# Shaping a nanobody against a GIY-YIG domain

How can a binder cover exposed hydrocarbon while satisfying the polar groups scattered around it? This site on a bacterial GIY-YIG domain-containing protein poses that problem, with leucine, valine and proline lying beside glutamate, asparagine and strand backbone.

Target sequence: MHYVYVLRSLKTGRYYIGSTEDLTKRLERHNSGKNKSTKIGIPWVLAYKENFPTEQDAYRREMQIKRFKGGAAFKELLK

Starting nanobody: DVQLQASGGGSVQAGGSLRLSCVASQNISSFYDMGWYRQVPGSQRERVALIVSSTAFYAGSVEGRFTISRDNAKNSIYLQMNNLKPEDSAVYYCRANDGSDYWGQGTQVTVSS

This is the structural model for those sequences.
């Protein structure tokens, strides 16, 4: 099982988009400061998740969501 | 359908303590995060405490006085509130997230000077 996820920073209000096989462990890593790119935005909470059978499908979806660039399609995704 | 039941509110004098409880209808290990929020009439709900996996985060106004904890065997989280102040008076809500947000019914905390 592979996940695409969107996190929201409760500190900055910014979003982070990623993919993983273990969402619980990945969220813990972000919130414990082990990821430099997300450390400043702690605490992070899950805003969206989507599961896929393969890593390739999850990566393709992750790139698609990143191409929304926070626009209307991104906001619709988070409803 | 996830249900959260908050309890433990009441009236205390300033300097007193209360312990809030929130019981979930499902195994709390399935939530990515859980926490406590509070609201006074006319204001937005504010985050008081958040637990993500094993890490707790607190609003600055309660840090050092409040402690969030979880008990997986009882499907519960708790908020131990010590050295309570009148400004802590609010309706307290528990929240959990498994990819969707769930909110409990509020429990009133009233702190008199």
């Amino acid at each position: 099982m592979h996940y695409v996820y969107v996190l929201r920073s409760l500190k900055t209000g910014r979003y982070y988009i990623g993919s993983t096989e273990d969402l619980t462990k990945r969220l813990e890593r972000h919130n414990s400061g082990k990821n430099k790119s997300t450390k400043i935005g702690i605490p992070w909470v899950l805003a969206y998740k989507e599961n896929f059978p393969t890593e390739q499908d999850a990566y393709r979806r992750e790139m698609q969501i990143k191409r929304f660039k926070g626009g209307a399609a991104f906001k619709e995704l988070l409803k | 359908d996830v249900q959260l039941q908050a309890s433990g509110g009441g009236s205390v004098q300033a300097g007193g303590s209360l312990r809030l409880s929130c019981v979930a209808s499902q195994n709390i290990s399935s939530f990515y995060d859980m926490g406590w929020y509070r609201q006074v009439p006319g204001s937005q709900r504010e985050r008081v405490a958040l637990i993500v996996s094993s890490t707790a985060f607190y609003a600055g106004s309660v840090e050092g006085r409040f402690t969030i904890s979880r008990d997986n065997a009882k499907n519960s989280i708790y908020l131990q509130m010590n050295n309570l102040k009148p400004e802590d008076s609010a309706v307290y809500y528990c929240r959990a997230n498994d990819g969707s947000d769930y909110w409990g019914q509020g429990t009133q905390v009233t702190v008199s000077s």

All structures and outcomes here are a structural model's predictions, unverified by experiment. Numbering runs sequentially along each chain, without an antibody numbering scheme.

Initially, the nanobody's CDR1 and CDR2 loops reach across a target helix and a neighboring strand and loop, while its CDR3 residue Asn97 hydrogen-bonds to the backbone of target Leu46. Every mutation is in the nanobody, and each trial is compared with the reference, the best design so far.

## Between the helix and the strand

Problem 1. In CDR1, Asp33 grazes the target's Val45 and Leu46. In CDR2, Val52 packs against target Leu27 and Asn31, and Ser53 against Glu28. What do D33N, V52I and S53A do together?

Solution. The design ranks better and becomes the reference. Asn33 packs against target Leu46 and hydrogen-bonds to its backbone, Ile52 meets Val45, and Ala53 brushes the helix. Nanobody Thr55 gains contact with target Asn31, while nanobody Arg47 and Leu50 lose their packing on Leu10 and Val45, respectively. An amide can donate a hydrogen bond where a carboxylate cannot, which may help, but no mutation is isolated.

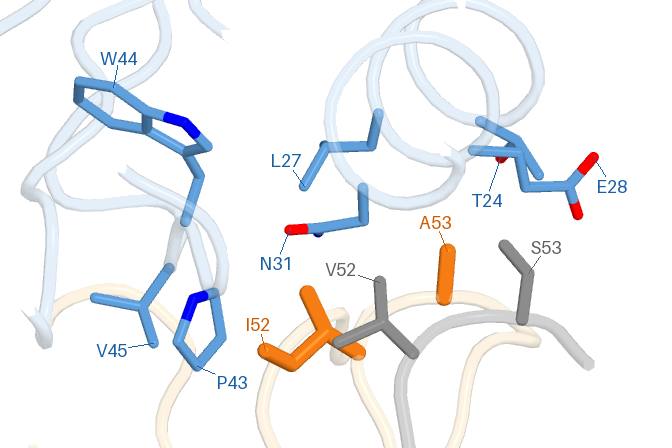
V52I and S53A near target Leu27, Glu28 and Val45, with old side chains gray, new ones orange and target residues blue. Throughout, dashed lines are the polar contacts of just the one model drawn; a bond that most other predictions lack is treated as absent in the text.

Problem 2. Nanobody Tyr32 rests on the target's Leu23, Thr24, Leu27, Leu46 and Lys49. Asn33 bonds to the target's Leu46 backbone, and Ser54 to Glu28. How does Y32I with N33Y and S54H fare?

Solution. It ranks far worse, and the model cannot place it reliably. Isoleucine may be too short to bridge helix and strand as tyrosine does, though the other mutations could also be responsible.

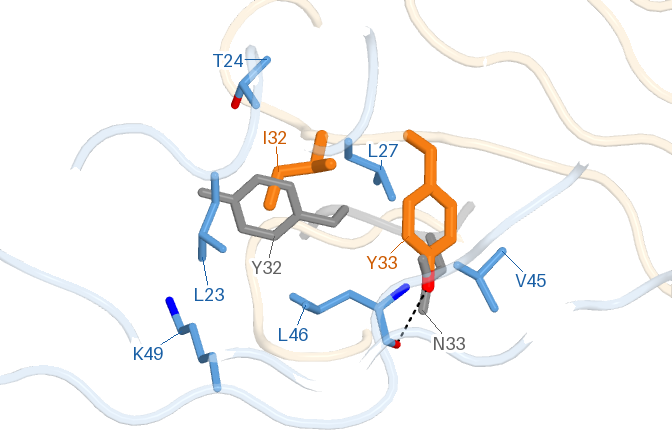
Y32I and N33Y beside target Leu23, Leu27, Leu46 and Lys49.

Problem 3. Nanobody Asn33, Ile52 and Thr55 touch target Leu46, Val45 and Asn31, respectively. What follows from N33F, I52V and T55R?

Solution. The modelled interface deteriorates sharply, leaving no dependable pose. Valine at 52 was compatible with the starting pose, so the bulky newcomers at 33 and 55 are likelier causes.

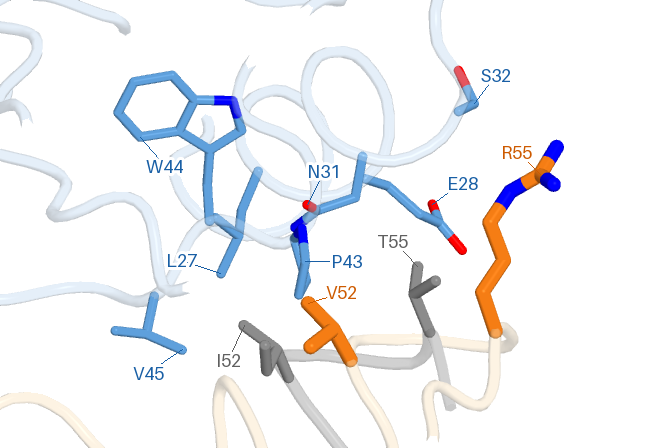
I52V and T55R near target Leu27, Glu28, Asn31 and Val45.

Problem 4. N33L, S54N and T55G replace nanobody residues that bond to the target's Leu46 backbone, bond to Glu28 and pack on Asn31, respectively. What is the net effect?

Solution. The combination is predicted to be neutral, and the reference stays. Leu33 packs on target Val45 and Asn54 on Glu28, while Gly55 has no lasting contact. Nanobody Ile52 shifts from Val45 to Leu27, and Ala53 settles against Glu28. New packing may offset the lost hydrogen bonds, so neither bond appears indispensable.

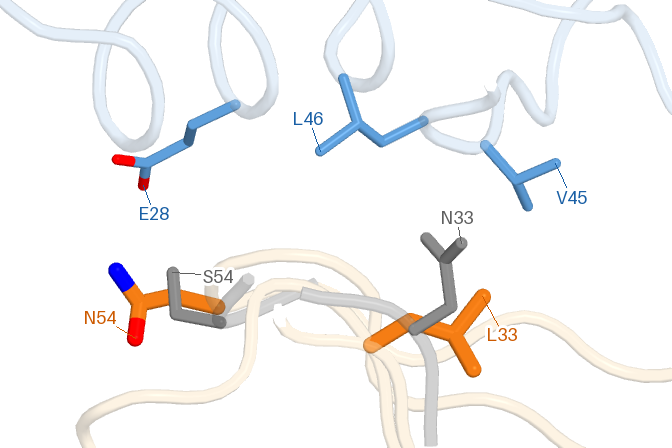
N33L and S54N with target Glu28, Val45 and Leu46.

Problem 5. Nanobody Asn33 packs and hydrogen-bonds at target Leu46. What does N33F do alone?

Solution. This mutation is computed to be highly unfavorable, with no trustworthy placement. Leucine gave up the same hydrogen bond in a neutral combination, so the likelier trouble is fitting a rigid ring against the strand. That could also account for trial 3.

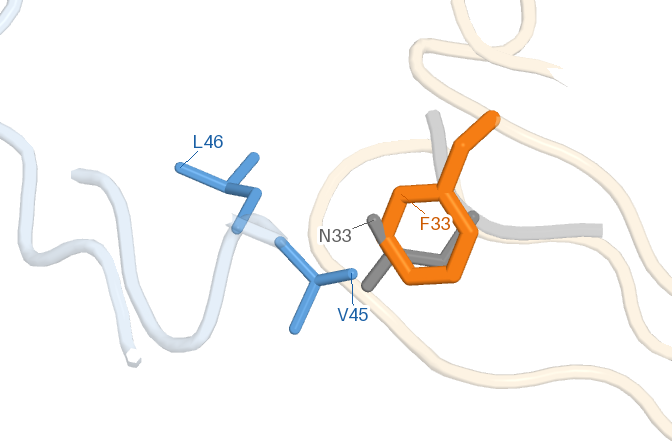
N33F next to target Val45 and Leu46.

## Across CDR1, CDR2 and the target loop

Problem 6. Phe57 in CDR2 lies against the target's helix residue Asn31 and loop residues Ile42 and Pro43. What is the effect of F57Q?

Solution. The variant is expected to be a much weaker binder, and its pose is uncertain. Aromatic rings pack well on proline and isoleucine, and a flexible, polar glutamine probably cannot supply that surface.

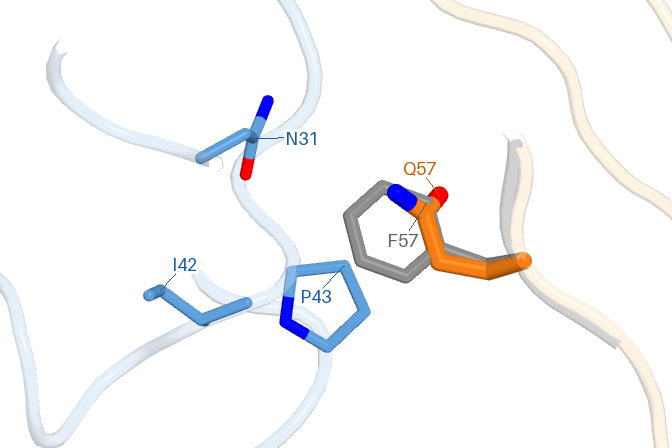
F57Q, overlaid on the reference pose, with target Asn31, Ile42 and Pro43.

Problem 7. Nanobody Tyr32 spans the target's helix and strand, Ala53 skims the helix, and Ser54 bonds to target Glu28. Where do Y32P, A53G and S54N lead?

Solution. The design ranks far worse and finds no convincing position. Asn54 was tolerated in trial 4, so suspicion falls on losing the tyrosine ring, or on proline and glycine altering the loop backbones.

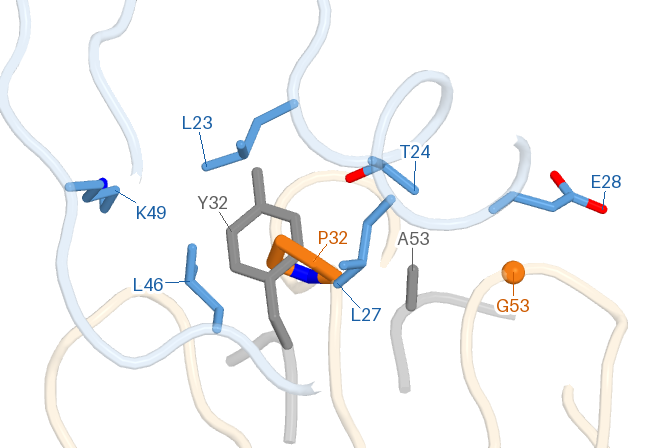
Y32P and A53G facing target Leu23, Leu27, Glu28 and Leu46.

Problem 8. Nanobody Asn33 bonds to target Leu46, Leu50 just reaches Leu10, and Phe57 covers Asn31, Ile42 and Pro43. What comes of N33V, L50T and F57L?

Solution. They are predicted to be strongly deleterious, with no reliable complex. Leucine at 57 stays hydrophobic but lacks a flat face, and valine at 33 branches close to the backbone. Either could matter, as could Thr50.

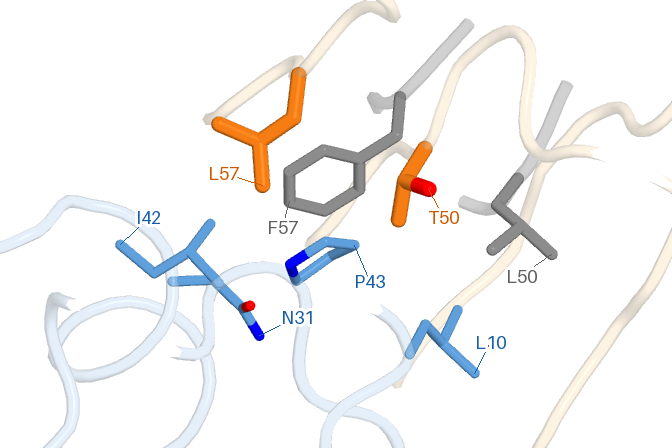
F57L and L50T with target Leu10, Asn31, Ile42 and Pro43.

Problem 9. Nanobody Asn33 and Ser54 hydrogen-bond to the target's Leu46 backbone and Glu28. How does N33R with S54M compare?

Solution. The pair ranks far worse, and its placement is unresolved. A long, charged arginine may be hard to accommodate beside the hydrophobic strand, though methionine's share is unknown.

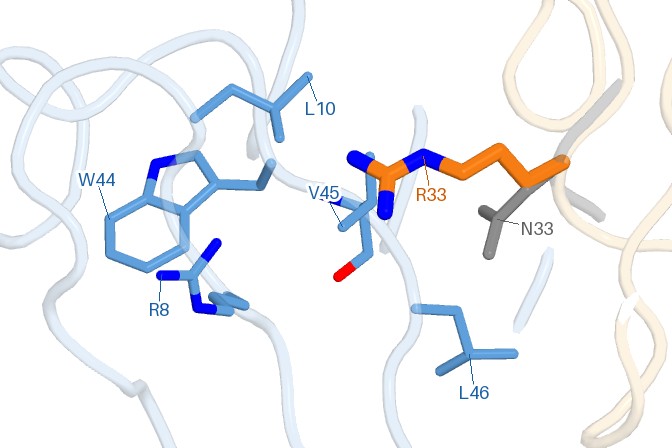
N33R, overlaid on the reference pose, near target Arg8, Val45 and Leu46.

Problem 10. Nanobody Asn33 and Ile52 contact the target's strand, and Phe57 its Ile42–Pro43 loop and Asn31. What happens with N33Y, I52V and F57Y?

Solution. The modelled interface deteriorates severely, with no clear pose. A ring at 33 could explain this, as in trial 5, so the trial says little about tyrosine at 57.

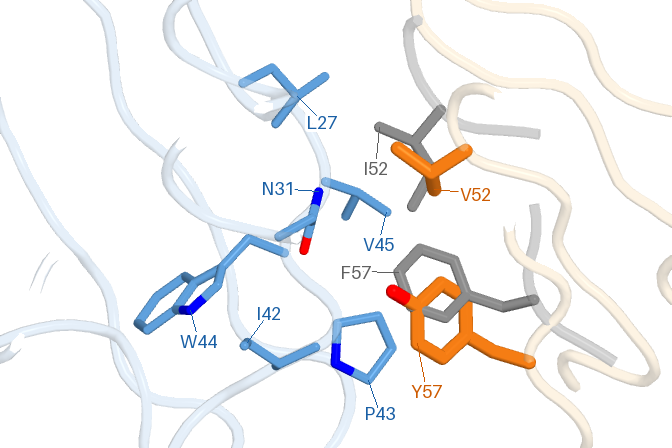
F57Y and I52V near target Asn31, Ile42, Pro43 and Val45.

## Around the helix face

Problem 11. Nanobody Ser54 hydrogen-bonds to Glu28 on the target helix. What does S54Y change?

Solution. The design is expected to be a stronger binder, and it becomes the reference. Tyr54 replaces serine's hydrogen bond with packing against target Thr24 and Glu28. Even polar side chains have carbon surfaces, and covering these plausibly outweighs one exposed hydrogen bond.

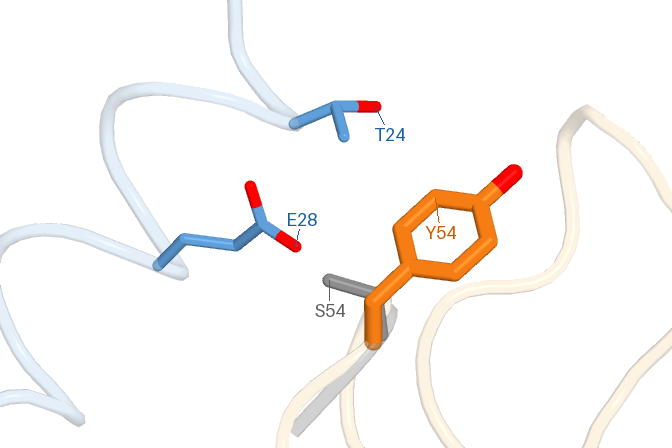
S54Y against target Thr24 and Glu28.

Problem 12. Nanobody Tyr32 covers the target patch around Leu27 and Leu46, and Phe57 the one around Pro43. What results from Y32Q with F57V?

Solution. The pair is computed to be very unfavorable, and no pose is secure. Removing both rings probably strips away much of the buried surface, though their contributions cannot be separated.

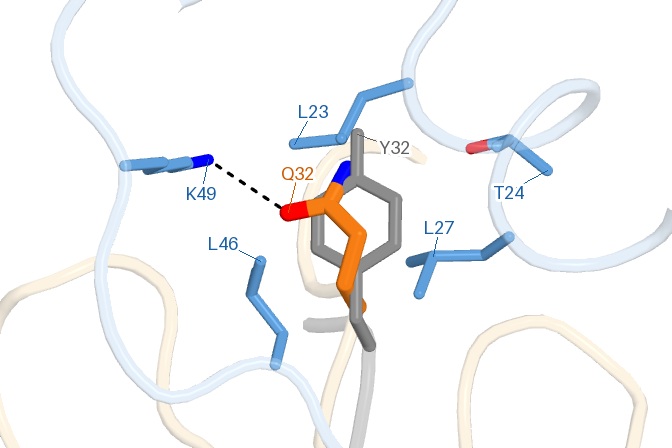
Y32Q with target Leu23, Thr24, Leu27, Leu46 and Lys49.

Problem 13. Nanobody Tyr54 lies on target Thr24 and Glu28, and Phe57 on Asn31, Ile42 and Pro43. How do Y54D and F57N perform?

Solution. They rank far worse, without a credible docking position. Aspartate could repel target Glu28, while asparagine at 57 resembles the polar replacement in trial 6.

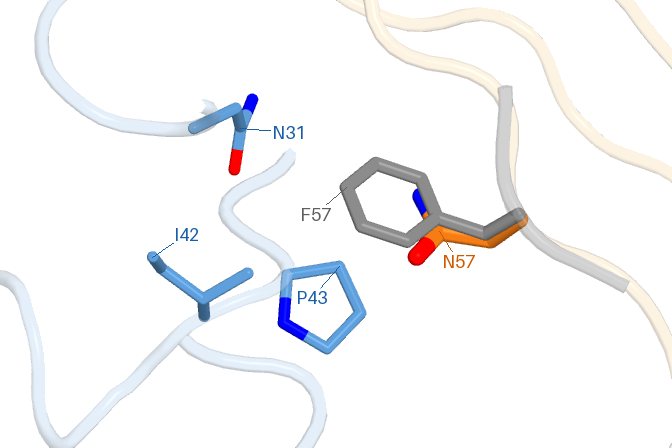
F57N, overlaid on the reference pose, with target Asn31, Ile42 and Pro43.

Problem 14. Nanobody Leu50 grazes target Leu10 and Val45, Tyr54 packs on Thr24 and Glu28, and Thr55 on Asn31. What is the verdict on L50T, Y54F and T55N?

Solution. The set is predicted to be strongly deleterious, leaving the pose in doubt. The contacts do not explain this, since the ring at 54 remains and position 55 has tolerated glycine. Leu50 might support the nanobody's own structure, but it is never mutated alone.

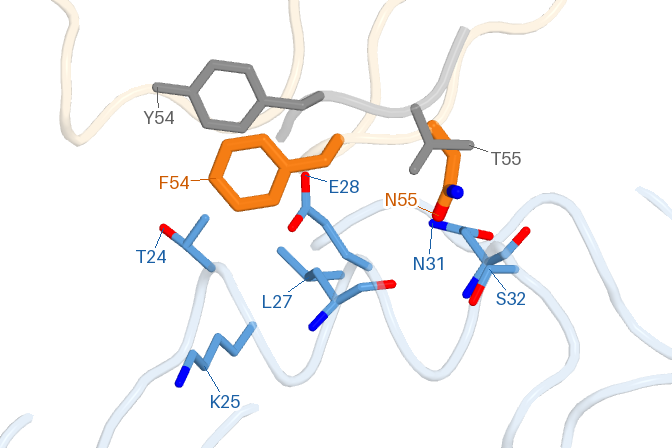
Y54F and T55N, overlaid on the reference pose, near target Thr24, Glu28 and Asn31.

Problem 15. Nanobody Asn33 now contacts both Val45 and Leu46 of the target, Ala53 skims the helix, and Phe57 meets the loop. What do N33W, A53H and F57Q produce?

Solution. A much weaker binder is expected, with no settled orientation. F57Q was damaging alone in the earlier reference, and tryptophan probably crowds the strand.

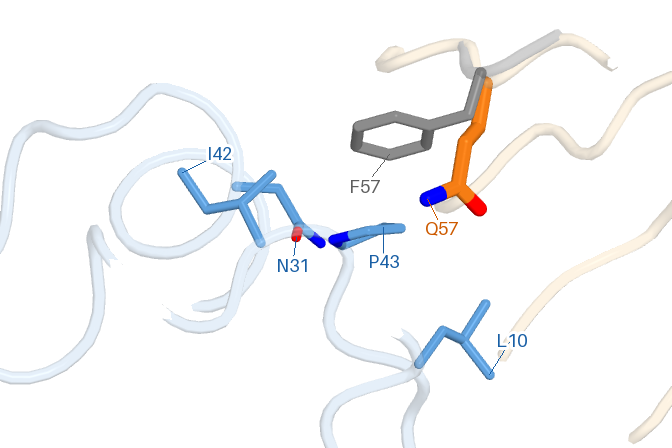
F57Q, overlaid on the reference pose, near target Leu10, Asn31, Ile42 and Pro43.

Problem 16. Nanobody Tyr32 reaches from target Leu23 to Lys49, Asn33 bonds to the Leu46 backbone, and Ile52 touches Val45. How does Y32F with N33E and I52V rank?

Solution. It ranks far worse and cannot be positioned with confidence. Glutamate may bury a charge against the strand, but a role for the missing tyrosine hydroxyl or the smaller valine cannot be excluded.

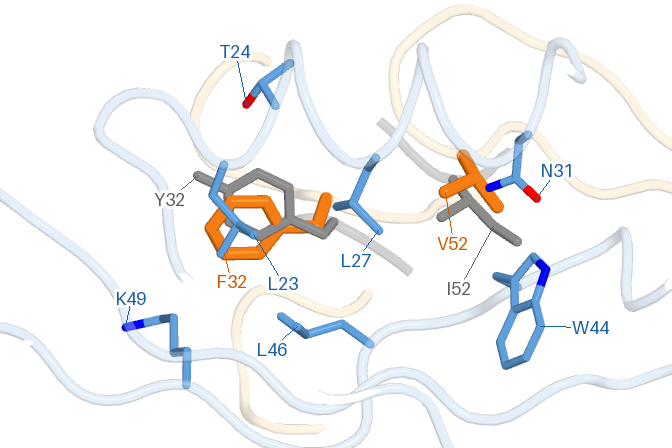
Y32F and I52V with target Leu23, Leu27, Asn31 and Leu46.

Problem 17. Nanobody Tyr32 and Tyr54 both pack on the target helix, which Ala53 touches lightly. What follows from Y32D, A53T and Y54L?

Solution. The modelled interface deteriorates greatly, and no firm pose emerges. Aspartate is a poor match for the target's cluster of leucines, and losing the second ring may add to the cost.

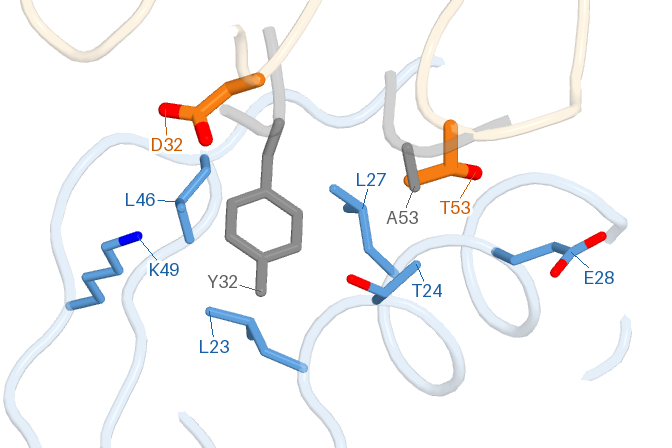
Y32D and A53T near target Leu23, Leu27, Glu28 and Leu46.

## The rim of the interface

Problem 18. Ser30 in CDR1 grazes target Lys49, while nanobody Tyr54 packs on Thr24 and Glu28, and Thr55 on Asn31. What do S30I, Y54R and T55I do?

Solution. Together they are computed to be highly unfavorable. Yet Ile30 packs on target Thr24, Ile55 on Glu28 and Asn31, and Ala53 on Glu28. Arg54 also packs on Glu28, adding a salt bridge and a backbone hydrogen bond. These contacts do not explain the decline, although an exposed ion pair may be worth less than the tyrosine's packing.

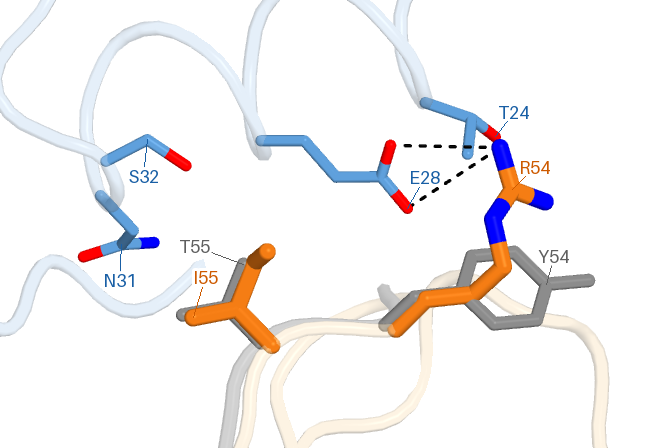
Y54R and T55I beside target Thr24, Glu28 and Asn31.

Problem 19. Nanobody Ser30 is in slight contact with target Lys49, and Asn97 in CDR3 no longer holds a steady contact. What is the effect of S30K with N97Q?

Solution. The pair is predicted to be beneficial and is carried forward. Neither Lys30 nor Gln97 touches the target consistently, so direct contacts offer no explanation. An effect on loop shape is possible.

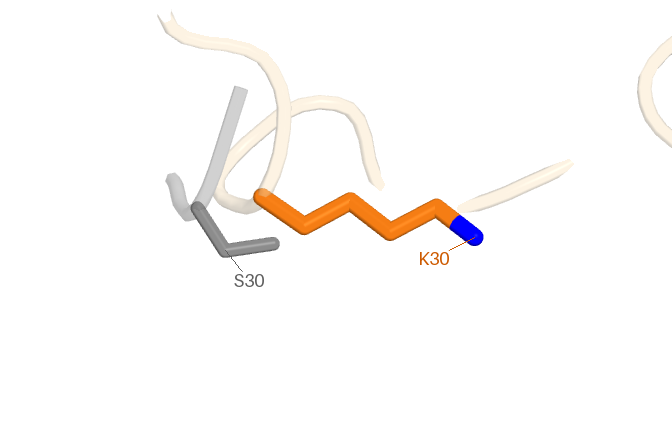
S30K, with no target residue close enough to be drawn.

## The interface as a whole

The best design carries S30K, D33N, V52I, S53A, S54Y and N97Q. It ranks far better than the start, and its predicted interface is moderately confident.

Final nanobody: DVQLQASGGGSVQAGGSLRLSCVASQNISKFYNMGWYRQVPGSQRERVALIIAYTAFYAGSVEGRFTISRDNAKNSIYLQMNNLKPEDSAVYYCRAQDGSDYWGQGTQVTVSS

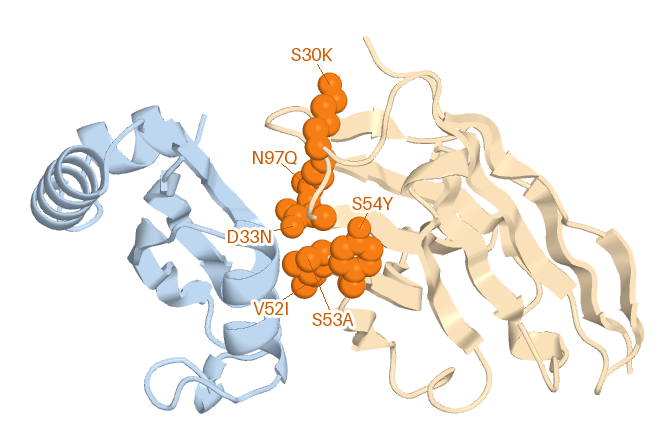
The final complex, with the target pale blue, the nanobody pale orange and mutated side chains as orange spheres.

The predictions favor three aromatic side chains on the nanobody. Tyr32 bridges the target's helix and strand at Leu23, Thr24, Leu27, Leu46 and Lys49. Tyr54 covers Thr24 and Glu28, with a backbone hydrogen bond to Glu28, and Phe57 lies on Asn31, Ile42 and Pro43. Single mutations support the choices at 54 and 57, whereas the case for Tyr32 rests on its contacts and on combined mutations.

Between the rings, modest side chains are favored. Nanobody Asn33 packs on target Val45 and Leu46 and bonds to the Leu46 backbone, with leucine tolerated in one combination. Ile52 meets target Leu27 and Val45, Ala53 meets Glu28, and Thr55 meets Asn31.

The predictions argue most directly against a ring at 33 and a polar replacement at 57, and more tentatively against giving up either tyrosine, even for a salt bridge to target Glu28.